The surface that this binder covers, on a fasciclin domain-containing protein from Bacteroidota, is built from helices, strands and loops. The helices present mostly small polar side chains and a few acidic ones, while the loops and strands add several nonpolar groups. The binder is a 70-residue miniprotein that meets them with three strands and a loop.

Target sequence: MSTILQLANADRNLSTLIKGLKASNLEETLNGIGPFTILAPVNLAFGNLTLPDTFDNMIKQSTNNSKLSDILTYHVITGKKLLKDFKDGQKLQTVNGKELAVTVKDGVVRINGAKILSRDRQGSNGVVHSIDAVNLPTP

Starting binder: MKKTFRIRVKLPKPKKENLIRIHSVRLKSGNVLHIILRGNKILNVRSEKAKVRSYDPKARIVDVEYEEDQ

Backbone model:
């Protein structure tokens, strides 16, 4: 059974996420014991991000590794969280230490407004859900 | 009924970068304790109910108290 890192690596729509995970040294963790839940932004979500520089260019500069780590760990939750485990009004504690807010309306789950696109992709050490926007941690 | 347990964990040597990293320990119960760090600082500990009781950063030993069902 594939790890959640292996599942993400096999998905062409998550290639930008994979680059970010490499730059922030999270690959070994996501291949490890777990369990973890990844809220994985698709490539288009990174493309829509309004940063001073593109996310790809941000990855190339080693001075950004701490920022990348903060952003990417905001998308990682400890534990195995399936779609059914997300409740309207719930606050999710992320590895980053900052919270995400869950809303559920008409069967649509949003995390800080980002819509879950592909859900419940279970690996040996957790779960992957893809999302349509990048959540940025506030200072 | 819930019981309180303690574990002493040796942390890996921190990298020089100020990155968030996760050190995971499988407990005898089968549950996993996650210790979340930035450099040599402990940010949090994730398990059902866990606390850092003490931390010696020179020795890199953290003493964690946690609860589990008996």
């Amino acid at each position: 059974m594939s790890t959640i890192l292996q599942l993400a690596n096999a998905d062409r729509n998550l290639s930008t996420l994979i680059k970010g995970l490499k730059a922030s040294n999270l690959e070994e963790t996501l291949n490890g014991i777990g369990p973890f839940t990844i809220l994985a932004p698709v490539n288009l979500a990174f493309g829509n991000l309004t940063l001073p520089d593109t996310f790809d260019n941000m990855i190339k500069q080693s001075t950004n590794n701490s920022k990348l780590s903060d952003i990417l760990t905001y998308h990682v939750i400890t534990g195995k969280k399936l779609l059914k485990d997300f409740k309207d009004g719930q606050k999710l504690q992320t590895v980053n230490g900052k919270e995400l807010a869950v809303t559920v309306k008409d069967g649509v789950v949003r995390i800080n407004g980002a819509k879950i696109l592909s859900r419940d992709r279970q690996g040996s050490n957790g779960v992957v859900h893809s999302i349509d926007a990048v959540n940025l941690p506030t200072p | 009924m819930k019981k309180t347990f303690r574990i002493r964990v040796k942390l890996p040597k921190p990298k020089k970068e100020n990155l968030i990293r996760i050190h995971s320990v499988r407990l005898k119960s089968g549950n996993v304790l996650h210790i979340i760090l930035r450099g040599n600082k402990i940010l949090n500990v994730r398990s059902e109910k866990a606390k850092v009781r003490s931390y010696d950063p020179k020795a890199r030993i953290v003493d964690v108290e946690y609860e589990e069902d008996q």

None of these binders has been made or assayed, and all structures and binding effects are predictions. Each mutant is compared with the reference, the best design up to that point, and every swap is in the binder.

The first swap is Asn44→Arg, in strand 4, where the asparagine has no steady contact with the target. The arginine form is predicted to perform better than the starting design. It hydrogen-bonds to the backbone of target Val95 and Asn96, probably because its length carries donors across a gap that asparagine cannot span. This mutant becomes the reference.

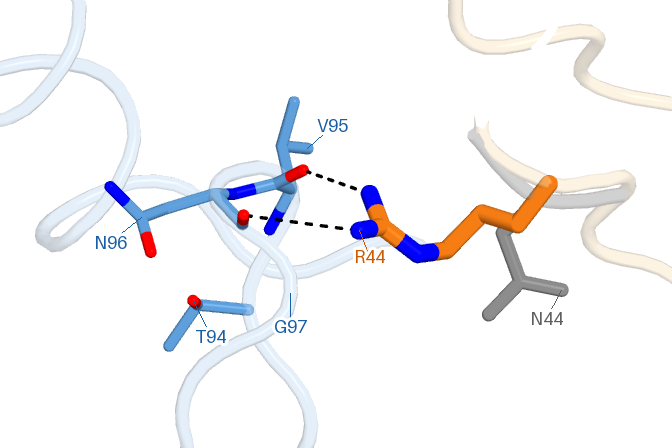
Asn44→Arg near target Val95 and Asn96, with the old side chain gray, the new one orange and target residues blue. Each close-up shows one of several predicted models, with close polar atoms joined by dashes; the text goes by what most predictions agree on, which may be fewer bonds.

Ile20→Gln changes a strand 2 residue that rests against target Thr73 and makes a backbone hydrogen bond to target Ser69. The mutant is expected to bind far more loosely. No reliable bound arrangement emerges, which suggests that a polar amide is a poor substitute for isoleucine's hydrocarbon here.

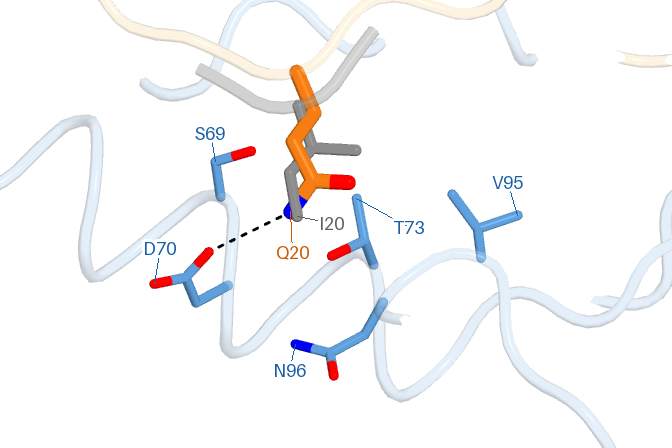
Ile20→Gln beside target Ser69 and Thr73.

In the binder's loop, Leu19 nestles among target Ser24, Asn25, Asn65 and Ser69. Introduced into the reference, Leu19→Met produces a predicted loss in binding. Methionine keeps the other neighbours but lets go of target Asn25; its unbranched chain may fill the site less snugly.

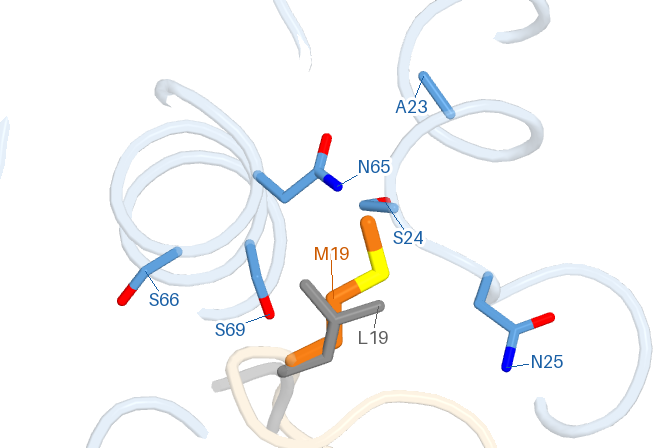
Leu19→Met among target Ser24, Asn25, Asn65 and Ser69.

Asn18→Ile alters the adjacent loop residue, which touches target Ser66 and forms a backbone hydrogen bond to it. The isoleucine form is computed to perform far worse than the reference. It cannot be placed on the target with confidence, perhaps because a β-branched, nonpolar residue suits neither the loop's shape nor its polar surroundings.

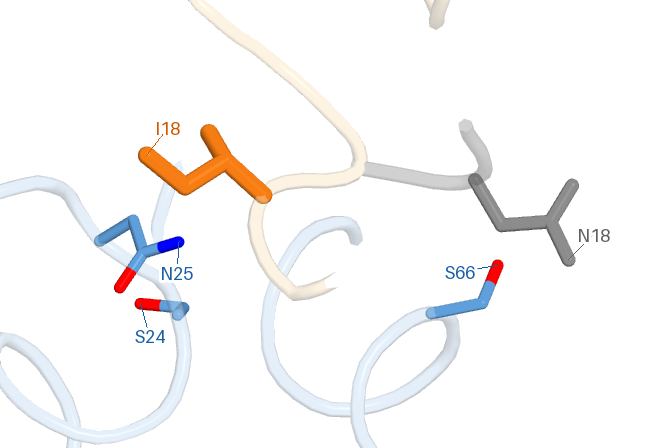
Asn18→Ile, laid onto the reference pose, with target Ser24, Asn25 and Ser66.

His34→Tyr enlarges a strand 3 ring that lies against target Gly34, Phe36 and Thr78. Predicted binding is much looser. Tyrosine retains those contacts, adds target Pro35, and hydrogen-bonds to the target backbone at Pro35 and Gly79. Binder Lys15 and Ile22 also gain contacts, with target Glu28 and Thr29 respectively. However, binder Leu19 leaves target Ser24 and Asn65, and binder Ile20 loses its backbone bond to target Ser69. The larger ring seems to shift the binder, winning contacts at the expense of more valuable ones.

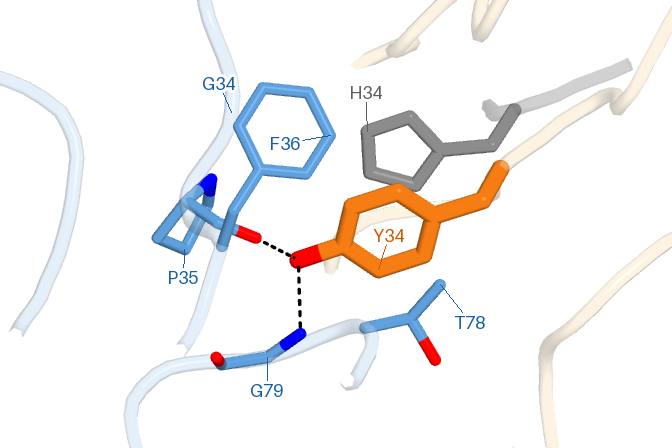
His34→Tyr with target Gly34, Pro35, Phe36, Thr78 and Gly79.

Leu19→Glu puts an acid where leucine meets target Ser24, Asn25, Asn65 and Ser69. The swap produces a large loss in modelled binding. Glutamate merely grazes target Asn25, plausibly because a carboxylate is costly to withdraw from water, even among polar neighbours.

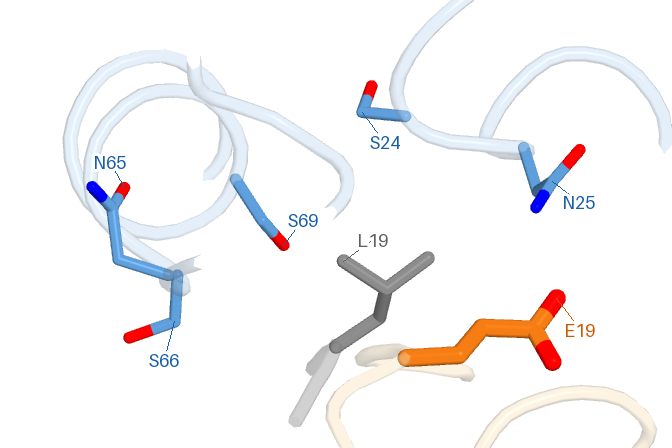
Leu19→Glu with target Ser24, Asn25, Asn65 and Ser69.

Ile36→Trp replaces a strand 3 side chain that leans on target Val95. In the prediction, the tryptophan form performs far worse than the reference. Its position on the target is uncertain; the indole is probably too bulky for the space that isoleucine occupies.

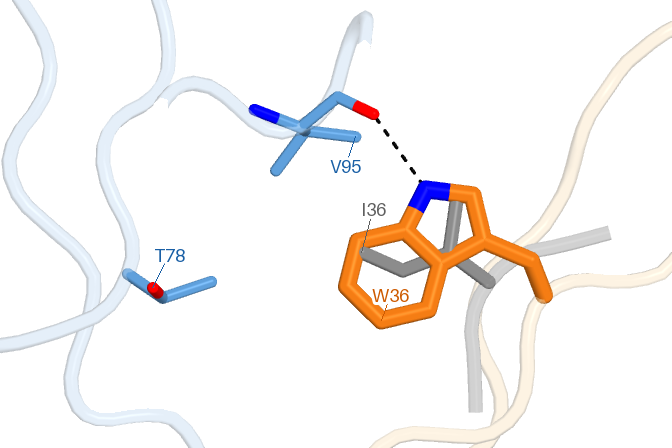
Ile36→Trp near target Thr78 and Val95.

Ile20→Thr keeps a β-branch in the residue that contacts target Ser69 and Thr73. The mutant is predicted to hold the target far more weakly. Both local contacts survive, but binder Arg38 loses its hydrogen bond to target Ser66. That alone hardly explains so large an effect, and the loss of nonpolar bulk may matter more.

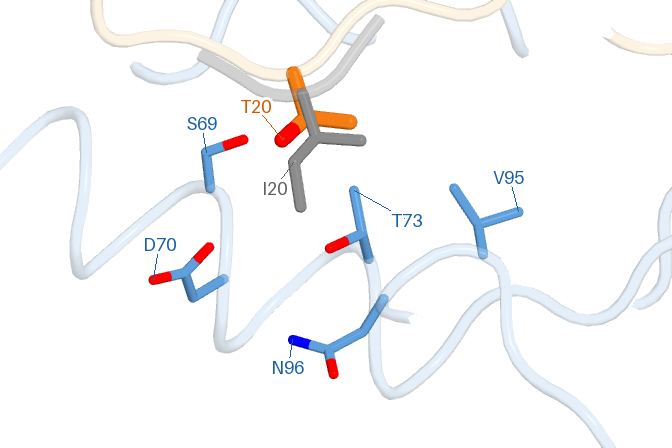
Ile20→Thr beside target Ser69, Asp70 and Thr73.

On strand 4, binder Arg46 lies against target Thr78. Introducing Arg46→Gln lowers predicted binding. Glutamine still reaches that threonine, while binder Val32 parts from target Pro35, so the cost may come from a small rearrangement elsewhere.

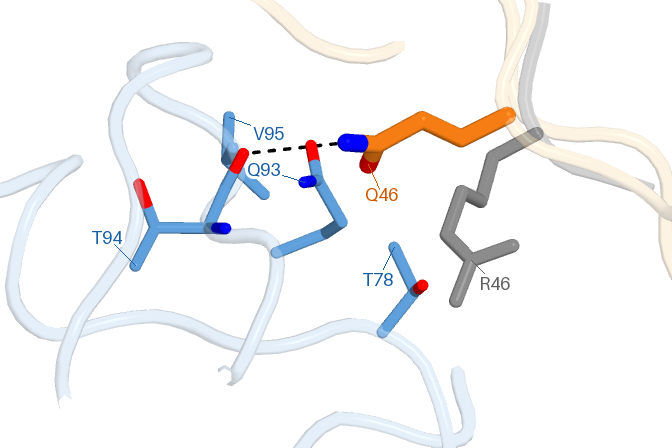
Arg46→Gln near target Thr78 and Thr94.

Ser24→Leu enlarges a small residue in the binder's strand 2 that touches target Ile33. The leucine form is expected to fare far worse than the reference. No dependable complex is found. Although leucine and isoleucine are chemically well matched, there may be room here only for a short side chain.

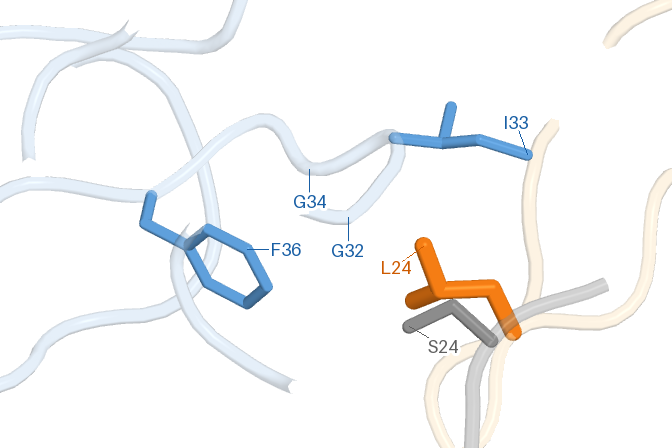
Binder Ser24→Leu with target Ile33, Gly34 and Phe36.

Asn18→Glu lengthens and charges the loop residue that touches target Ser66 and bonds to it through the backbone. This mutant is predicted to bind more tightly. Glutamate gives up that bond, forms one to target Asn65, and lies against both target residues. Its extra reach and polar tip appear to suit this helix. The swap joins Arg44 in the reference.

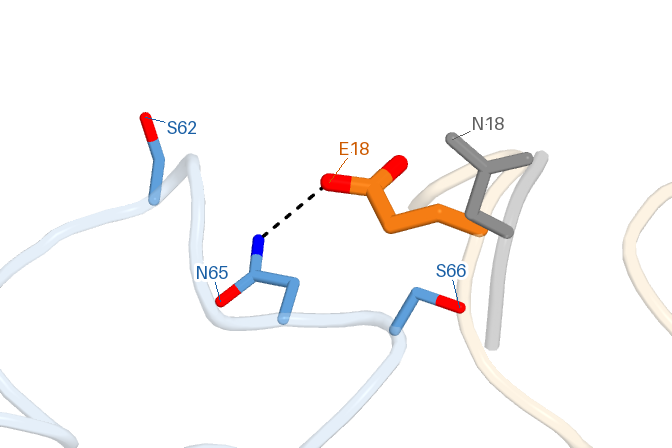
Asn18→Glu beside target Ser62, Asn65 and Ser66.

Leu19→Met returns on this new background, where leucine contacts target Ser24, Asn25 and Asn65. It again produces a loss in computed binding. Methionine trades target Asn25 for Ser69, and the repeated result suggests that leucine's shape matters as well as its nonpolar character.

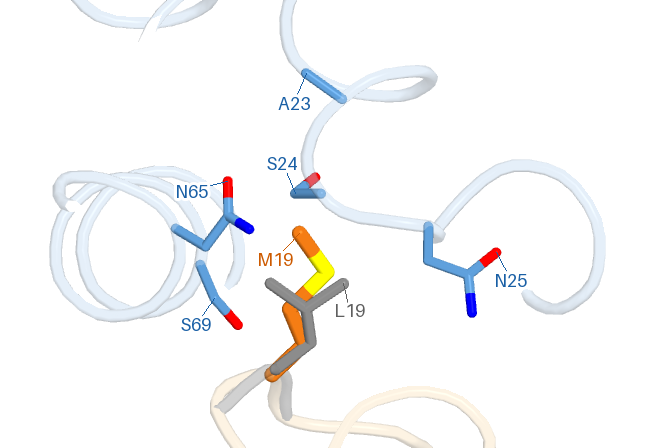
Leu19→Met with target Ser24, Asn25, Asn65 and Ser69.

Leu19→Arg brings a positive charge to leucine's place among target Ser24, Asn25 and Asn65. The arginine form is modelled as performing far worse than the reference. Yet it keeps those neighbours, adds target Ser69, and hydrogen-bonds to the backbone of target Ala23. The contacts do not explain the result; as with glutamate, the site may be too sheltered for a charge.

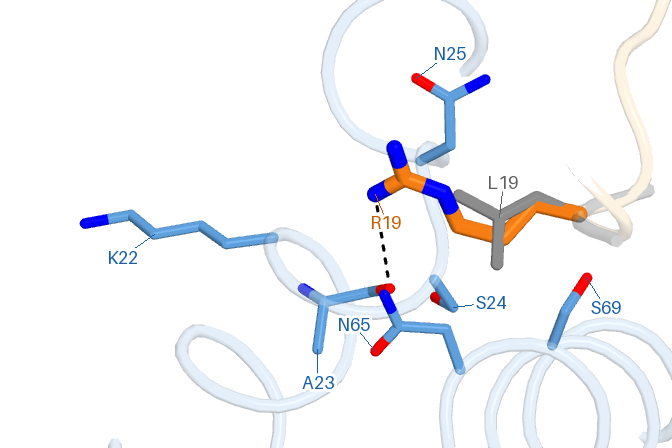
Leu19→Arg with target Ala23, Ser24, Asn25, Asn65 and Ser69.

Arg46→Asn shortens a side chain that, in the current reference, touches target Thr78 and hydrogen-bonds to the backbone of target Thr94. The mutant is expected to bind about as well as the reference. Asparagine keeps only the Thr78 contact, so the charge and the bond appear dispensable, and why glutamine differs remains unclear. The reference retains arginine.

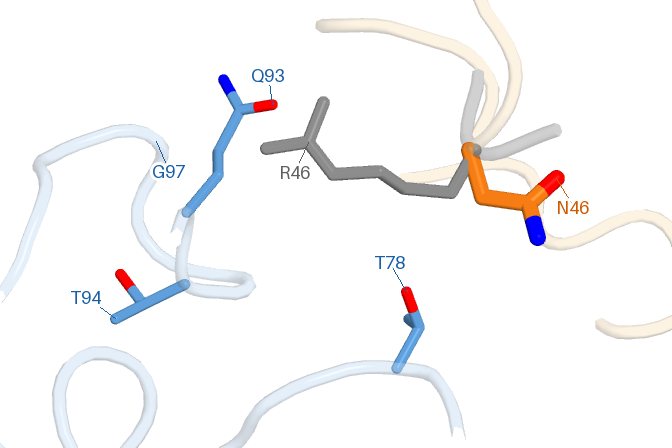
Arg46→Asn near target Thr78, Gln93 and Thr94.

Ile20→Asn sets a short amide where isoleucine meets target Thr73 and bonds through the backbone to target Ser69. The swap brings a steep predicted loss in binding. No convincing placement results. With glutamine and threonine also costly, the position seems to need a hydrophobic side chain.

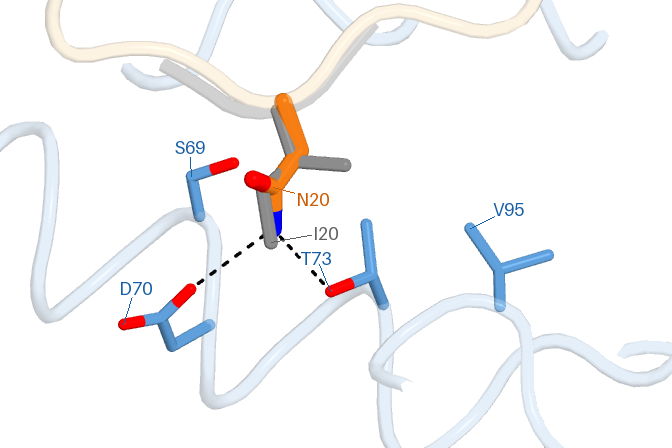
Ile20→Asn beside target Ser69, Thr73 and Val95.

Val32→Met extends a strand 3 residue seated against target Ile33 and Pro35. The methionine form is computed to perform far below the reference. Its binding mode is unresolved, and a likely reading is that compact valine permits a close approach that the longer chain obstructs.

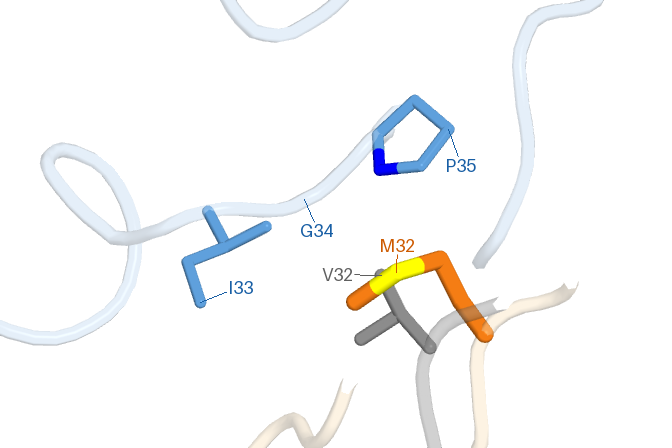
Val32→Met with target Ile33, Gly34 and Pro35.

Lys15→His changes a loop residue that forms a salt bridge with target Glu28 in the reference. Modelled binding is far looser. Histidine hydrogen-bonds to target Asn25 instead, and binder Leu19 loses touch with that same asparagine. The missing charge pair and the disturbed leucine may both contribute.

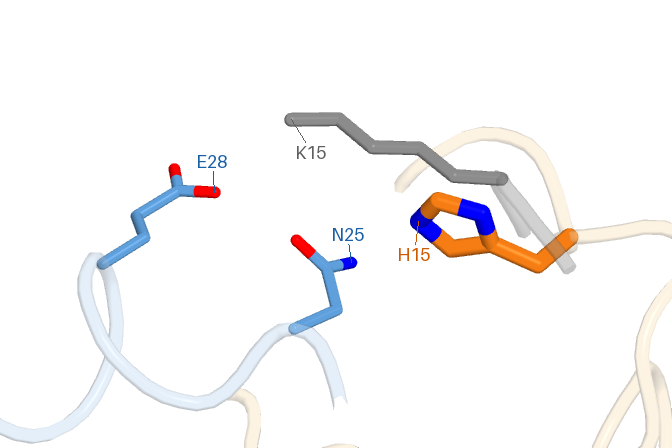
Lys15→His near target Asn25 and Glu28.

On strand 2, binder Ile22 fits against target Thr29, Phe36 and Val95. Placed in the reference, Ile22→Tyr produces a large drop in predicted binding. The mutant has no well-defined position on the target, presumably because a long, rigid ring with a hydroxyl crowds this largely nonpolar spot.

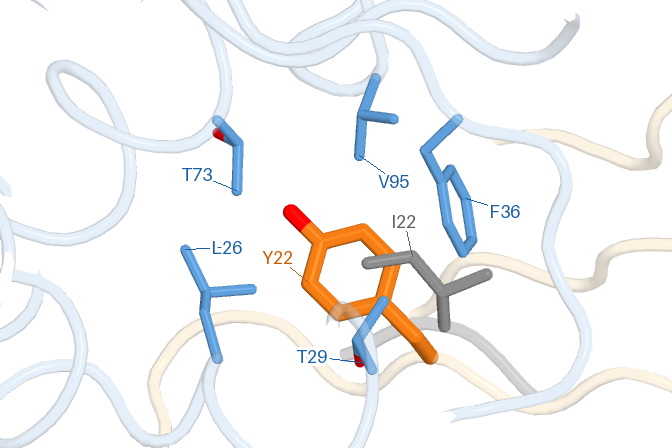
Ile22→Tyr, laid onto the reference pose, with target Thr29, Phe36 and Val95.

Ser47→Gly removes the side chain of a loop residue just past strand 4 that makes no lasting target contact. The glycine form is predicted to outperform the reference. Glycine has no steady contact either, so the interface offers no direct explanation, though a freer backbone might help the neighbouring strand settle. The swap is kept.

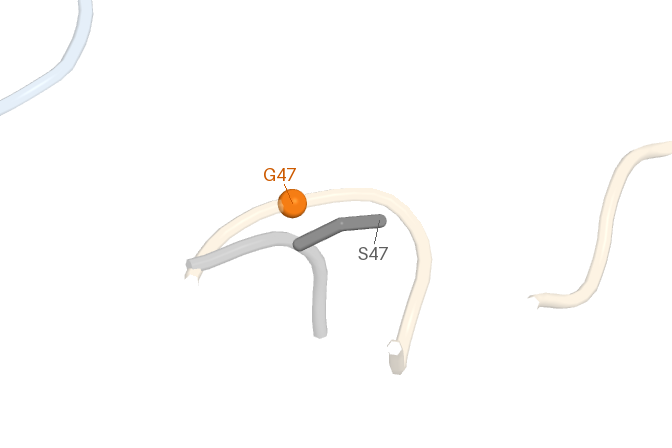
Ser47→Gly, with no target residue close enough to be drawn.

The best design overall is therefore Asn18→Glu + Asn44→Arg + Ser47→Gly. It is predicted to bind far better than the starting binder, and its interface is modelled with confidence.

Final binder: MKKTFRIRVKLPKPKKEELIRIHSVRLKSGNVLHIILRGNKILRVRGEKAKVRSYDPKARIVDVEYEEDQ

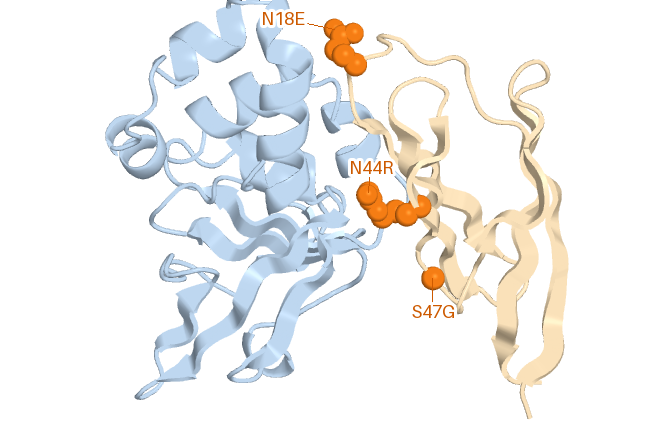
The final complex, with the target pale blue, the binder pale orange and the side chains that differ from the start as orange spheres.

For this target, the predictions favor closely fitted aliphatic side chains on the binder: Leu19 among target Ser24, Asn25 and Asn65; Ile20 on target Thr73; Ile22 against target Thr29, Phe36 and Val95; Val32 on target Ile33 and Pro35; and Ile36 on target Val95. Alongside these, they prefer a small serine to leucine at binder position 24, and histidine to tyrosine at 34.

Around that core, they favor long polar side chains that reach a partner: binder Lys15 to target Glu28, binder Glu18 to target Asn65, and binder Arg44 to the target backbone at Val95 and Asn96. Binder Arg38 engages target Ser66 and Asp70, although no mutant tests it directly. Binder position 46 accepts arginine or asparagine, and glycine is preferred to serine at 47. The swaps to avoid, by these predictions, put charge or methionine at binder position 19, polarity at 20, isoleucine at 18, histidine at 15, glutamine at 46, or extra bulk at 22, 24, 32, 34 or 36, even where a swap adds contacts.